# Designing a minibinder for an SHSP domain-containing protein

The target is an SHSP domain-containing protein from unclassified Planctomycetota.

Target sequence: MTDIMHRVLHSSFSTGQKPPDWVPAVDISEMCDHWEVIVELAGVRHDDIEVYTENRHLTITGWRHDPSSPEKVRLHQMEIEQGQFRRRVLLPAGVDEDAITARYRDGLLRVRIPKH

Starting binder sequence: GSIVIKAIKVEFITRPGPNGPELWLRLRMTAEDSNGDIIFPSLNAPATPDVDLDALIQRLRARARRVAEEDALANQ

The predicted pose of the binder on its target:
């Protein structure tokens, strides 16, 4: 293998992460003792949602399946985004990123981020 | 609020530290309350030799119960 090929292989895929198919909308609110992040995930099954913190970011990722009938014969309009989603939110200073909780109901994911 | 634990996931993660990368645990729980709402408590903790995984899991369970109890009170 030539030195050029070795350099190309070592220039390596340092990020590796593919872009998502869609990015969910979010609202962010501050309360006295916590922050709330609300993520719109209508039609997403709870088994297909992951929520975690990493490097001062909150990540919400998962998959939304096609909700339409398998018996359809034709698509006339298709606007509801499907497939892999990912949203990252930079966490403000002074939060306890190690104690995050979330609740999922009616297609809304509500993430609670306590302040220290 | 009663809850049913549906899943617990434990994984190792790496965080930067003063002496280079440090090993941490990420615990994530999926719980269901009596109304069918899904609760996702999570916790990160250093993966030291004395880490008490059972205590961390009990902390996650207690957080899920608190969320379920707060929601029940809000719906009264």
């Amino acid at each position: 293998m030539t030195d050029i090929m070795h350099r190309v292989l070592h220039s390596s895929f340092s990020t590796g992460q593919k872009p998502p198919d869609w990015v969910p909308a979010v609202d962010i609110s501050e309360m006295c003792d916590h922050w709330e992040v609300i993520v719109e995930l209508a039609g997403v099954r709870h088994d297909d949602i992951e929520v975690y913190t990493e490097n001062r970011h909150l990540t919400i990722t998962g998959w939304r399946h096609d909700p339409s009938s398998p018996e359809k014969v034709r698509l006339h309009q298709m606007e509801i985004e499907q497939g892999q989603f990912r949203r990252r939110v930079l966490l403000p200073a002074g939060v306890d990123e190690d104690a995050i909780t979330a609740r999922y109901r009616d297609g809304l994911l509500r993430v609670r981020i306590p302040k220290h | 609020g009663s809850i049913v634990i549906k899943a617990i996931k434990v994984e190792f993660i790496t965080r930067p530290g003063p002496n280079g990368p440090e090993l941490w645990l990420r615990l994530r729980m999926t719980a269901e309350d009596s109304n069918g709402d899904i609760i996702f408590p999570s916790l990160n903790a250093p993966a030291t030799p004395d880490v008490d995984l059972d205590a961390l899991i009990q902390r996650l369970r207690a957080r899920a119960r608190r969320v379920a109890e707060e929601d029940a009170l809000a719906n009264q």

All structures and binding effects here are model predictions, not experimental findings.

## Design 1: Ser42Ala, Asn44Asp, Asp71Ala

Q: Summarise the predicted effect of these changes on binding.

A: Reduced binding, with no reliable pose. In the starting binder, the first reference, Ser42 hydrogen-bonds to the backbone of target Ile100, Asn44 bonds to target Thr53 and Asp98, and Asp71 pairs with target Arg103. The new Asp44 may repel Asp98, but no change is tested alone.

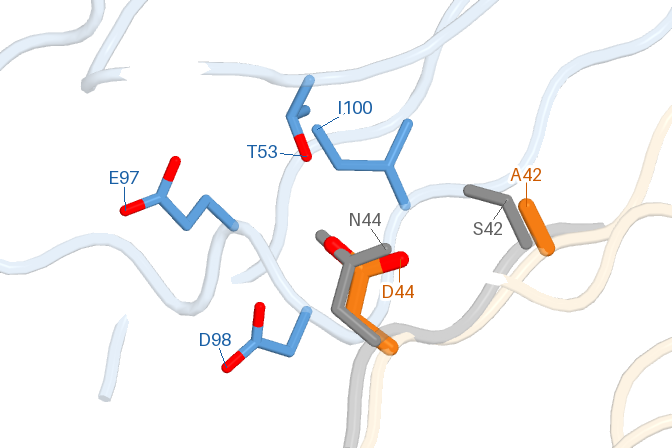
Asn44Asp and Ser42Ala laid onto the earlier pose near target Thr53, Asp98 and Ile100, with old side chains gray, new ones orange and target residues blue. In every panel, a dashed line is a polar contact in that particular model; the text goes by what most predictions agree on, which may be fewer bonds.

## Design 2: Arg15Leu, Asp37Ser, Phe40Asn

Q: Weaker or stronger in the model: the binder with these changes?

A: Much weaker, and its placement is uncertain. Binder Arg15 loses the charge that pairs with target Asp98, and Asp37 the charge that pairs with target Arg103 and Arg105. Polar asparagine replaces the Phe40 ring that rests on target Ala102 and Leu109. Any of these could matter.

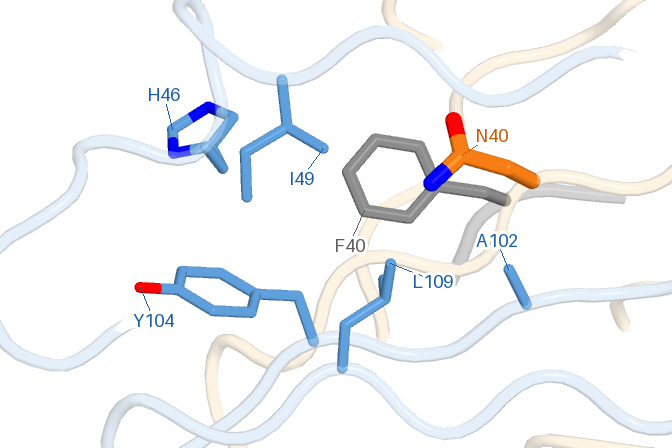
Phe40Asn near target Ile49, Ala102 and Leu109.

## Design 3: Ile8Thr, Arg28Glu, Ser34Glu

Q: Do these changes leave predicted binding unchanged?

A: No, it drops sharply, and no dependable pose emerges. Of the original binder residues, only Arg28 has a steady contact, a salt bridge to target Glu50. Reversing its charge plausibly causes repulsion, though the other changes may contribute.

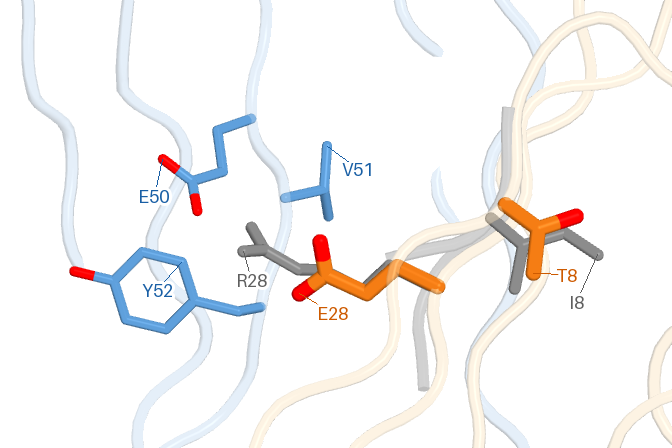
Arg28Glu and Ile8Thr, with target Glu50, Val51 and Tyr52.

## Design 4: Pro41Val

Q: What is the computed binding consequence of Pro41Val?

A: Enhanced binding. In the binder's third strand, Pro41 only grazes target Ile100 and Thr101, whereas valine packs against Thr101. Binder Phe40 also reaches target Ile49, although Ser42 loses its backbone-to-backbone bond with Ile100. Valine generally suits strands better than proline, which may help. This design becomes the reference.

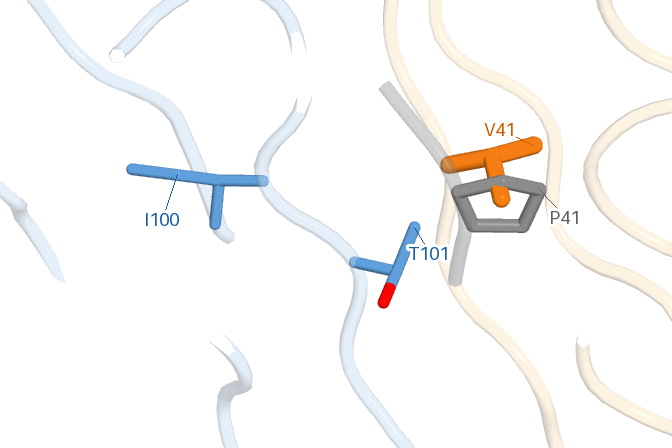
Pro41Val beside target Ile100 and Thr101.

## Design 5: Arg28Tyr, Ile39Thr, Ser42Thr

Q: Is this variant predicted to bind more weakly or more strongly?

A: More weakly. Binder position 28 trades its salt bridge with target Glu50 for packing on target Tyr52. Binder Thr39 adds a hydrogen bond to target Arg103, and Thr42, like the serine, makes only glancing contact. The new contacts apparently fail to compensate, but the cause is not isolated.

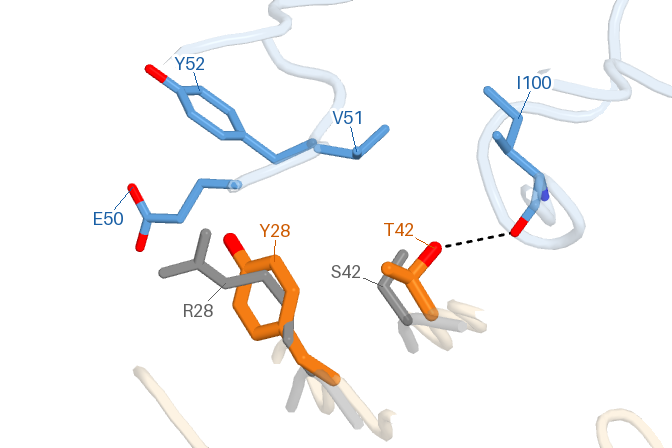
Arg28Tyr and Ser42Thr near target Glu50, Tyr52 and Ile100.

## Design 6: Ile39Val

Q: Does modelled binding stay the same with Ile39Val?

A: No, it goes down. Ile39, in the binder's third strand, lies against target Arg103. Valine, one carbon shorter, merely brushes Arg103 and Ala102, suggesting that this position needs isoleucine's reach.

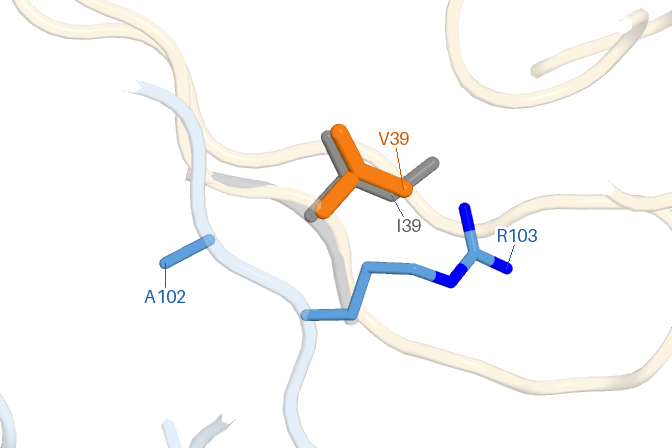
Ile39Val beside target Ala102 and Arg103.

## Design 7: Asp33Glu, Ile39Leu, Phe40Ile

Q: Summarise what these changes are expected to do to binding.

A: Greatly reduced binding, without a trustworthy pose. In the reference, Asp33 pairs with target Arg103, Ile39 packs against it, and Phe40 covers target Ile49, Val51, Ala102 and Leu109. Charge and hydrophobic character are preserved, so shape probably matters at one or more of these positions.

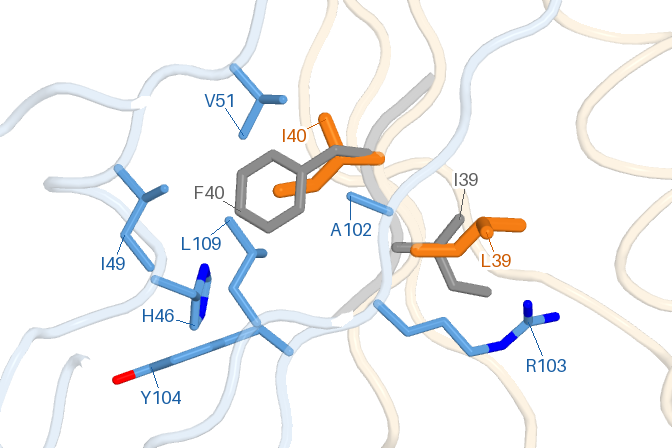
Phe40Ile and Ile39Leu near target Ile49, Val51, Arg103 and Leu109.

## Design 8: Val67Ser

Q: Weaker or stronger, as predicted: the binder with Val67Ser?

A: Stronger. Val67, on the binder's helix, packs against target Thr101 and Arg103. Serine keeps the Thr101 contact and hydrogen-bonds to Arg103 through both backbone and side chain, so a small hydroxyl seems to suit this polar spot. Binder Ser42 also gains packing on target Tyr52. This design is the new reference.

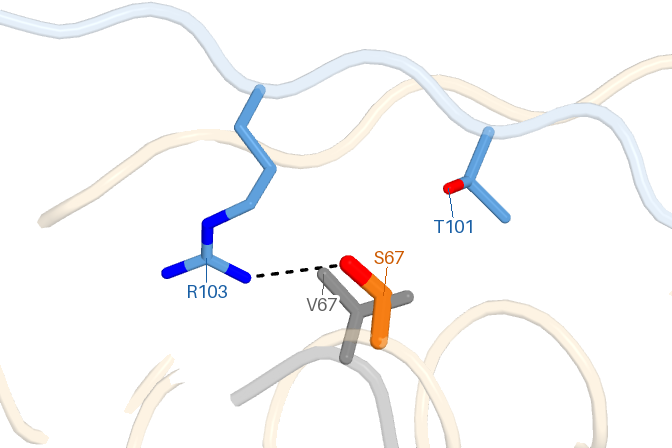
Val67Ser beside target Thr101 and Arg103.

## Design 9: Glu69Ile

Q: Does Glu69Ile leave computed binding unchanged?

A: Yes, essentially. Neither side chain at this position on the binder's helix holds a steady contact with the target, which probably explains the indifference. The reference keeps Glu69.

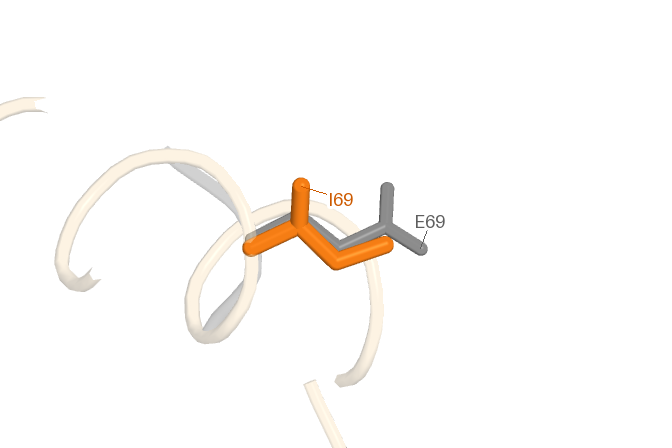
Glu69Ile, with no target residue close enough to draw.

## Design 10: Ala68Leu

Q: What is the predicted consequence of Ala68Leu for binding?

A: Reduced binding. Alanine and leucine on the binder's helix both just skim target Arg103. Elsewhere, some contacts form while others disappear, including binder Phe40's with target Val51. The extra bulk may nudge the binder, but the local contacts do not explain the result.

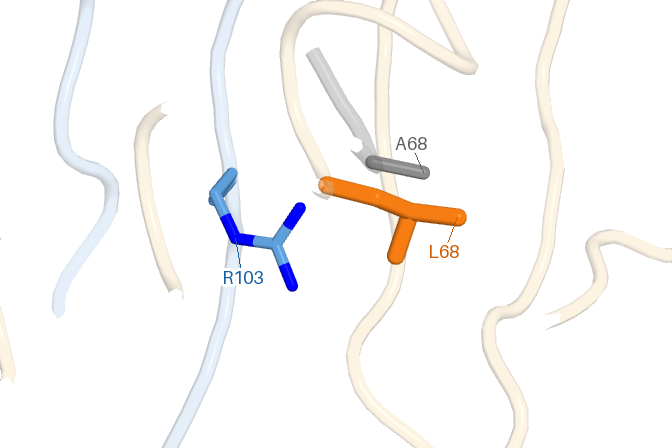
Ala68Leu near target Arg103.

## Design 11: Arg26Tyr

Q: Weaker or stronger in the model: the binder with Arg26Tyr?

A: Much weaker. Arg26, in the binder's second strand, rests on target Tyr52 and forms a salt bridge with target Glu54. Tyrosine preserves only the packing. The pose shifts, and binder Asn44 and Arg63 lose hydrogen bonds to the target backbone. The charge pair may help hold the binder in place.

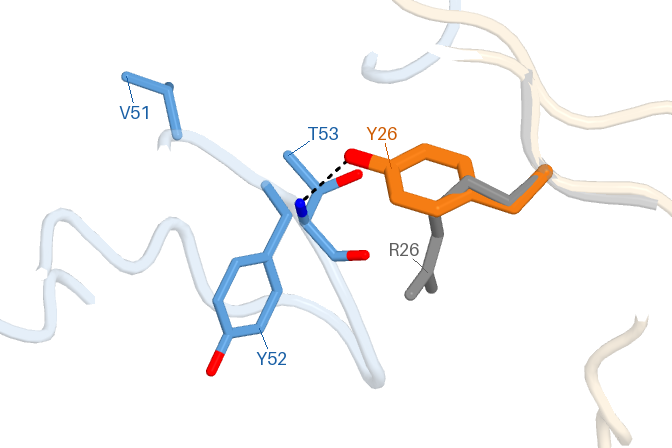
Arg26Tyr near target Tyr52 and Thr53, with the old binder laid onto the new pose.

## Design 12: Ser67Leu

Q: Is predicted binding unaffected by Ser67Leu?

A: No, it falls steeply. Binder Leu67 keeps the backbone bond to target Arg103 but loses serine's side-chain bond and its packing on target Thr101. Leucine has no hydroxyl and is probably too bulky here.

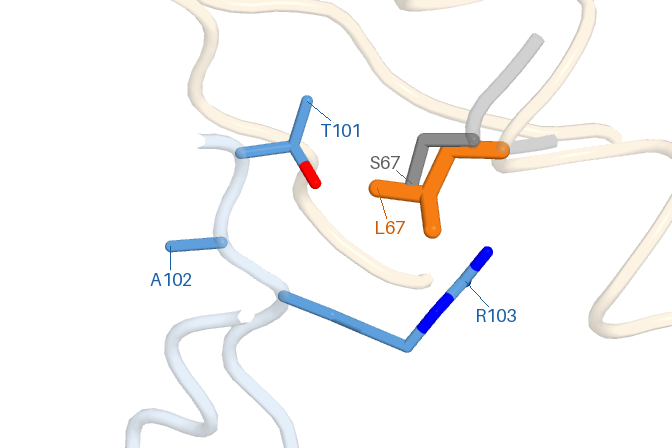
Ser67Leu beside target Thr101, Ala102 and Arg103.

## Design 13: Phe40Trp

Q: Summarise the modelled binding consequence of Phe40Trp.

A: Greatly reduced binding. Tryptophan retains binder Phe40's contacts, reaches target Arg103 and Tyr104, and hydrogen-bonds to the backbone of target Ile49. Yet binder Arg28, Ser42 and Arg63 lose packing on target Glu50, Tyr52 and Asp98, respectively. The larger ring may disturb the wider fit despite touching more.

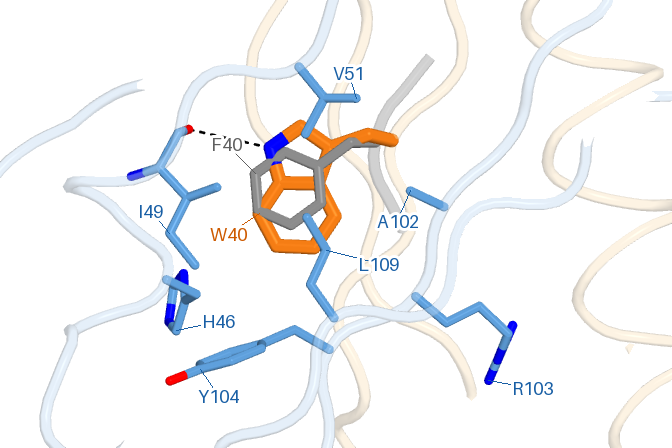
Phe40Trp among target Ile49, Val51, Ala102, Tyr104 and Leu109.

## Design 14: Ser67Ala

Q: Is the binder with Ser67Ala expected to be weaker or stronger?

A: Weaker. Binder Ala67 retains the packing on target Thr101 and the backbone bond to target Arg103, losing only the hydroxyl's bond to Arg103. Serine's advantage therefore seems to involve that bond as well as its small size.

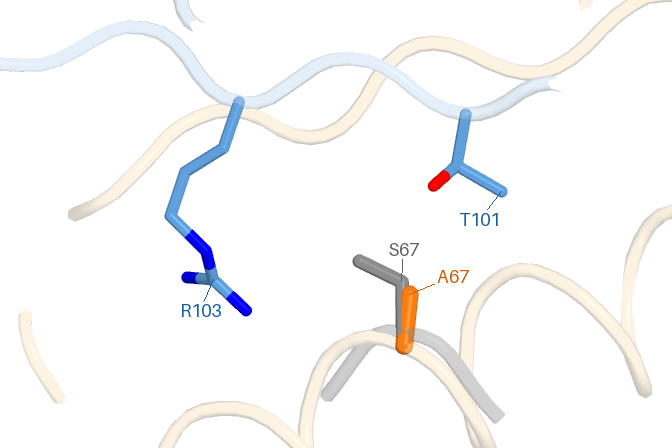
Ser67Ala beside target Thr101 and Arg103.

## Design 15: Phe12Pro, Arg28Leu, Asp71Ala

Q: Do these changes leave modelled binding unchanged?

A: No, it goes up. Binder Leu28 still packs on target Glu50 and Tyr52, while binder Lys9 takes over the salt bridge to Glu50, which also has the like-charged binder Glu11 nearby. Binder Ala71 gives up the salt bridge to target Arg103, and position 12 has no steady contact either way. The contacts do not clearly explain the gain, and no single change can be credited. All three enter the reference.

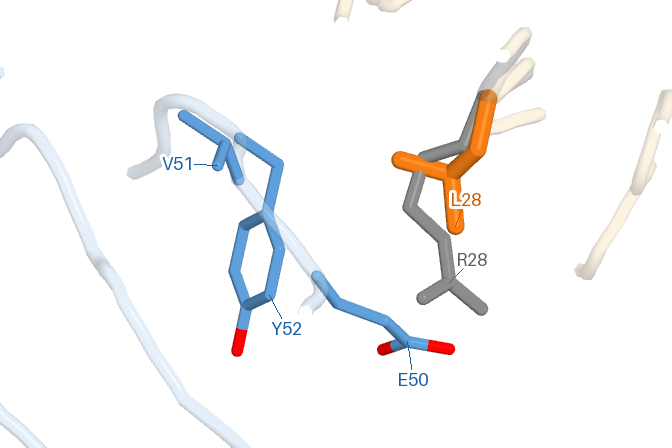
Arg28Leu beside target Glu50, Val51 and Tyr52.

## Design 16: Asn35Leu

Q: What does Asn35Leu do to predicted binding?

A: It leaves binding about the same. This binder loop position has no lasting target contact before or after, and binder Asp37's added packing on target Arg103 brings no evident benefit. Asn35 stays.

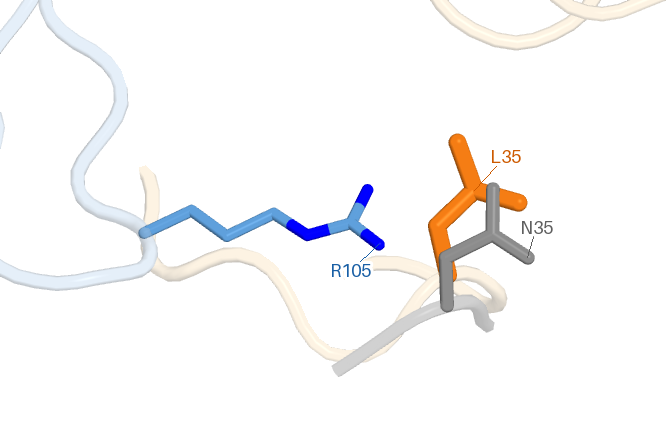
Asn35Leu near target Arg105.

## Design 17: Arg26Phe

Q: Weaker or stronger, as computed: the binder with Arg26Phe?

A: Much weaker. Like tyrosine, phenylalanine packs on target Tyr52 but cannot pair with target Glu54. Binder Leu28 also loses touch with Tyr52. Both aromatic replacements point to the value of arginine's positive charge.

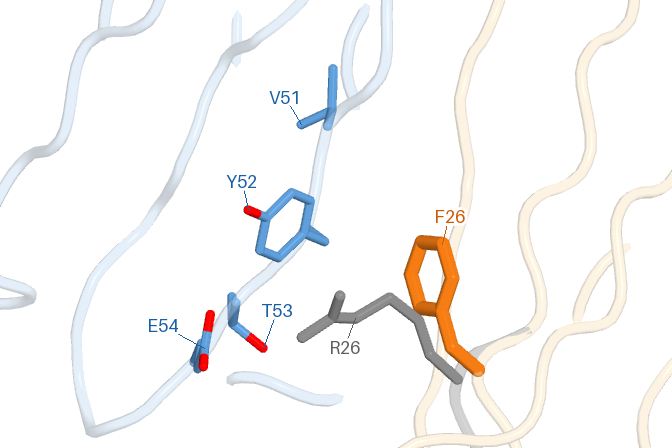
Arg26Phe near target Tyr52 and Glu54.

## Design 18: Lys6Arg, Lys9Ala, Arg63Ala

Q: Does predicted binding hold steady with these changes?

A: No, it goes down. Binder Arg6 gains a salt bridge to target Asp47, but Ala9 loses the one to target Glu50. On the binder's helix, Arg63 bonds to the backbone of target Asp98 and Ile100 and packs along that stretch, whereas alanine only grazes target Thr101. These losses probably outweigh the gains, though their shares are unknown.

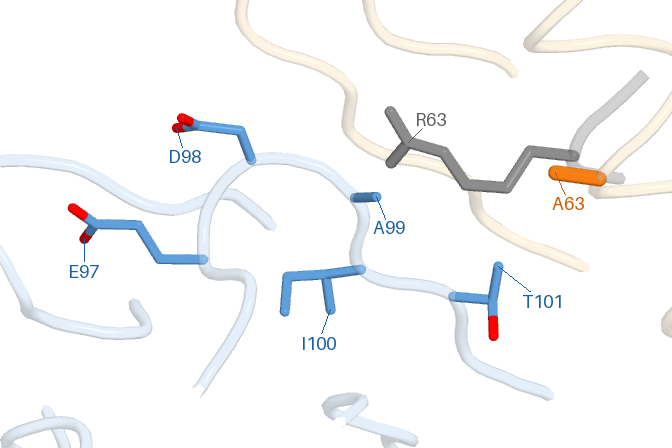
Arg63Ala near target Asp98, Ala99, Ile100 and Thr101.

## Design 19: Ala71Lys

Q: Summarise the expected binding consequence of Ala71Lys.

A: Essentially unaltered binding. On the binder's helix, lysine packs against target Arg103, which alanine scarcely reaches. Their like charges may offset the added contact. The reference keeps Ala71.

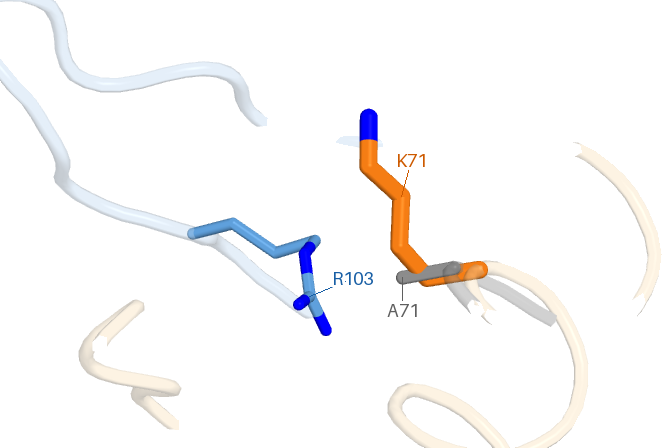
Ala71Lys beside target Arg103.

## The overall best design

Design 15 carries Phe12Pro, Arg28Leu, Pro41Val, Val67Ser and Asp71Ala. It is predicted to bind far better than the starting binder, with a confidently modelled interface.

Final binder sequence: GSIVIKAIKVEPITRPGPNGPELWLRLLMTAEDSNGDIIFVSLNAPATPDVDLDALIQRLRARARRSAEEAALANQ

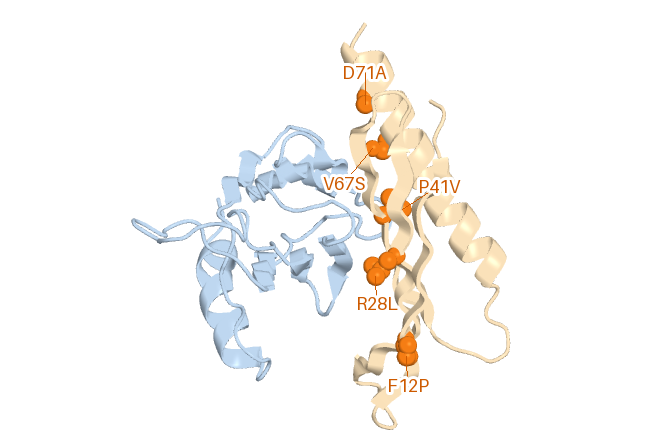
The whole final complex, with the target pale blue, the binder pale orange and side chains that differ from the start as orange spheres.

## What this target wants from a binder

The predictions favor a binder strand that pairs with the target's, with Ile38 and Phe40 bonding to the backbone of target Tyr104 and Ala102. Along it, they favor isoleucine at 39 against target Arg103, valine at 41 against target Thr101, and phenylalanine at 40 over the hydrophobic patch of target Ile49, Val51, Ala102 and Leu109.

Around this core, they favor arginine at binder position 26, pairing with target Glu54, and a small hydroxyl at 67, bonding to target Arg103. With less direct evidence, they support keeping binder Asp33 and Asp37 by target Arg103 and Arg105, Arg63 along target Asp98 to Thr101, and a positive partner for target Glu50, such as binder Lys9.

In the binder, the predictions argue against aromatics at 26, a shorter side chain at 39, tryptophan at 40, leucine at 67 or 68 and, tentatively, acids facing target Glu50 or Asp98.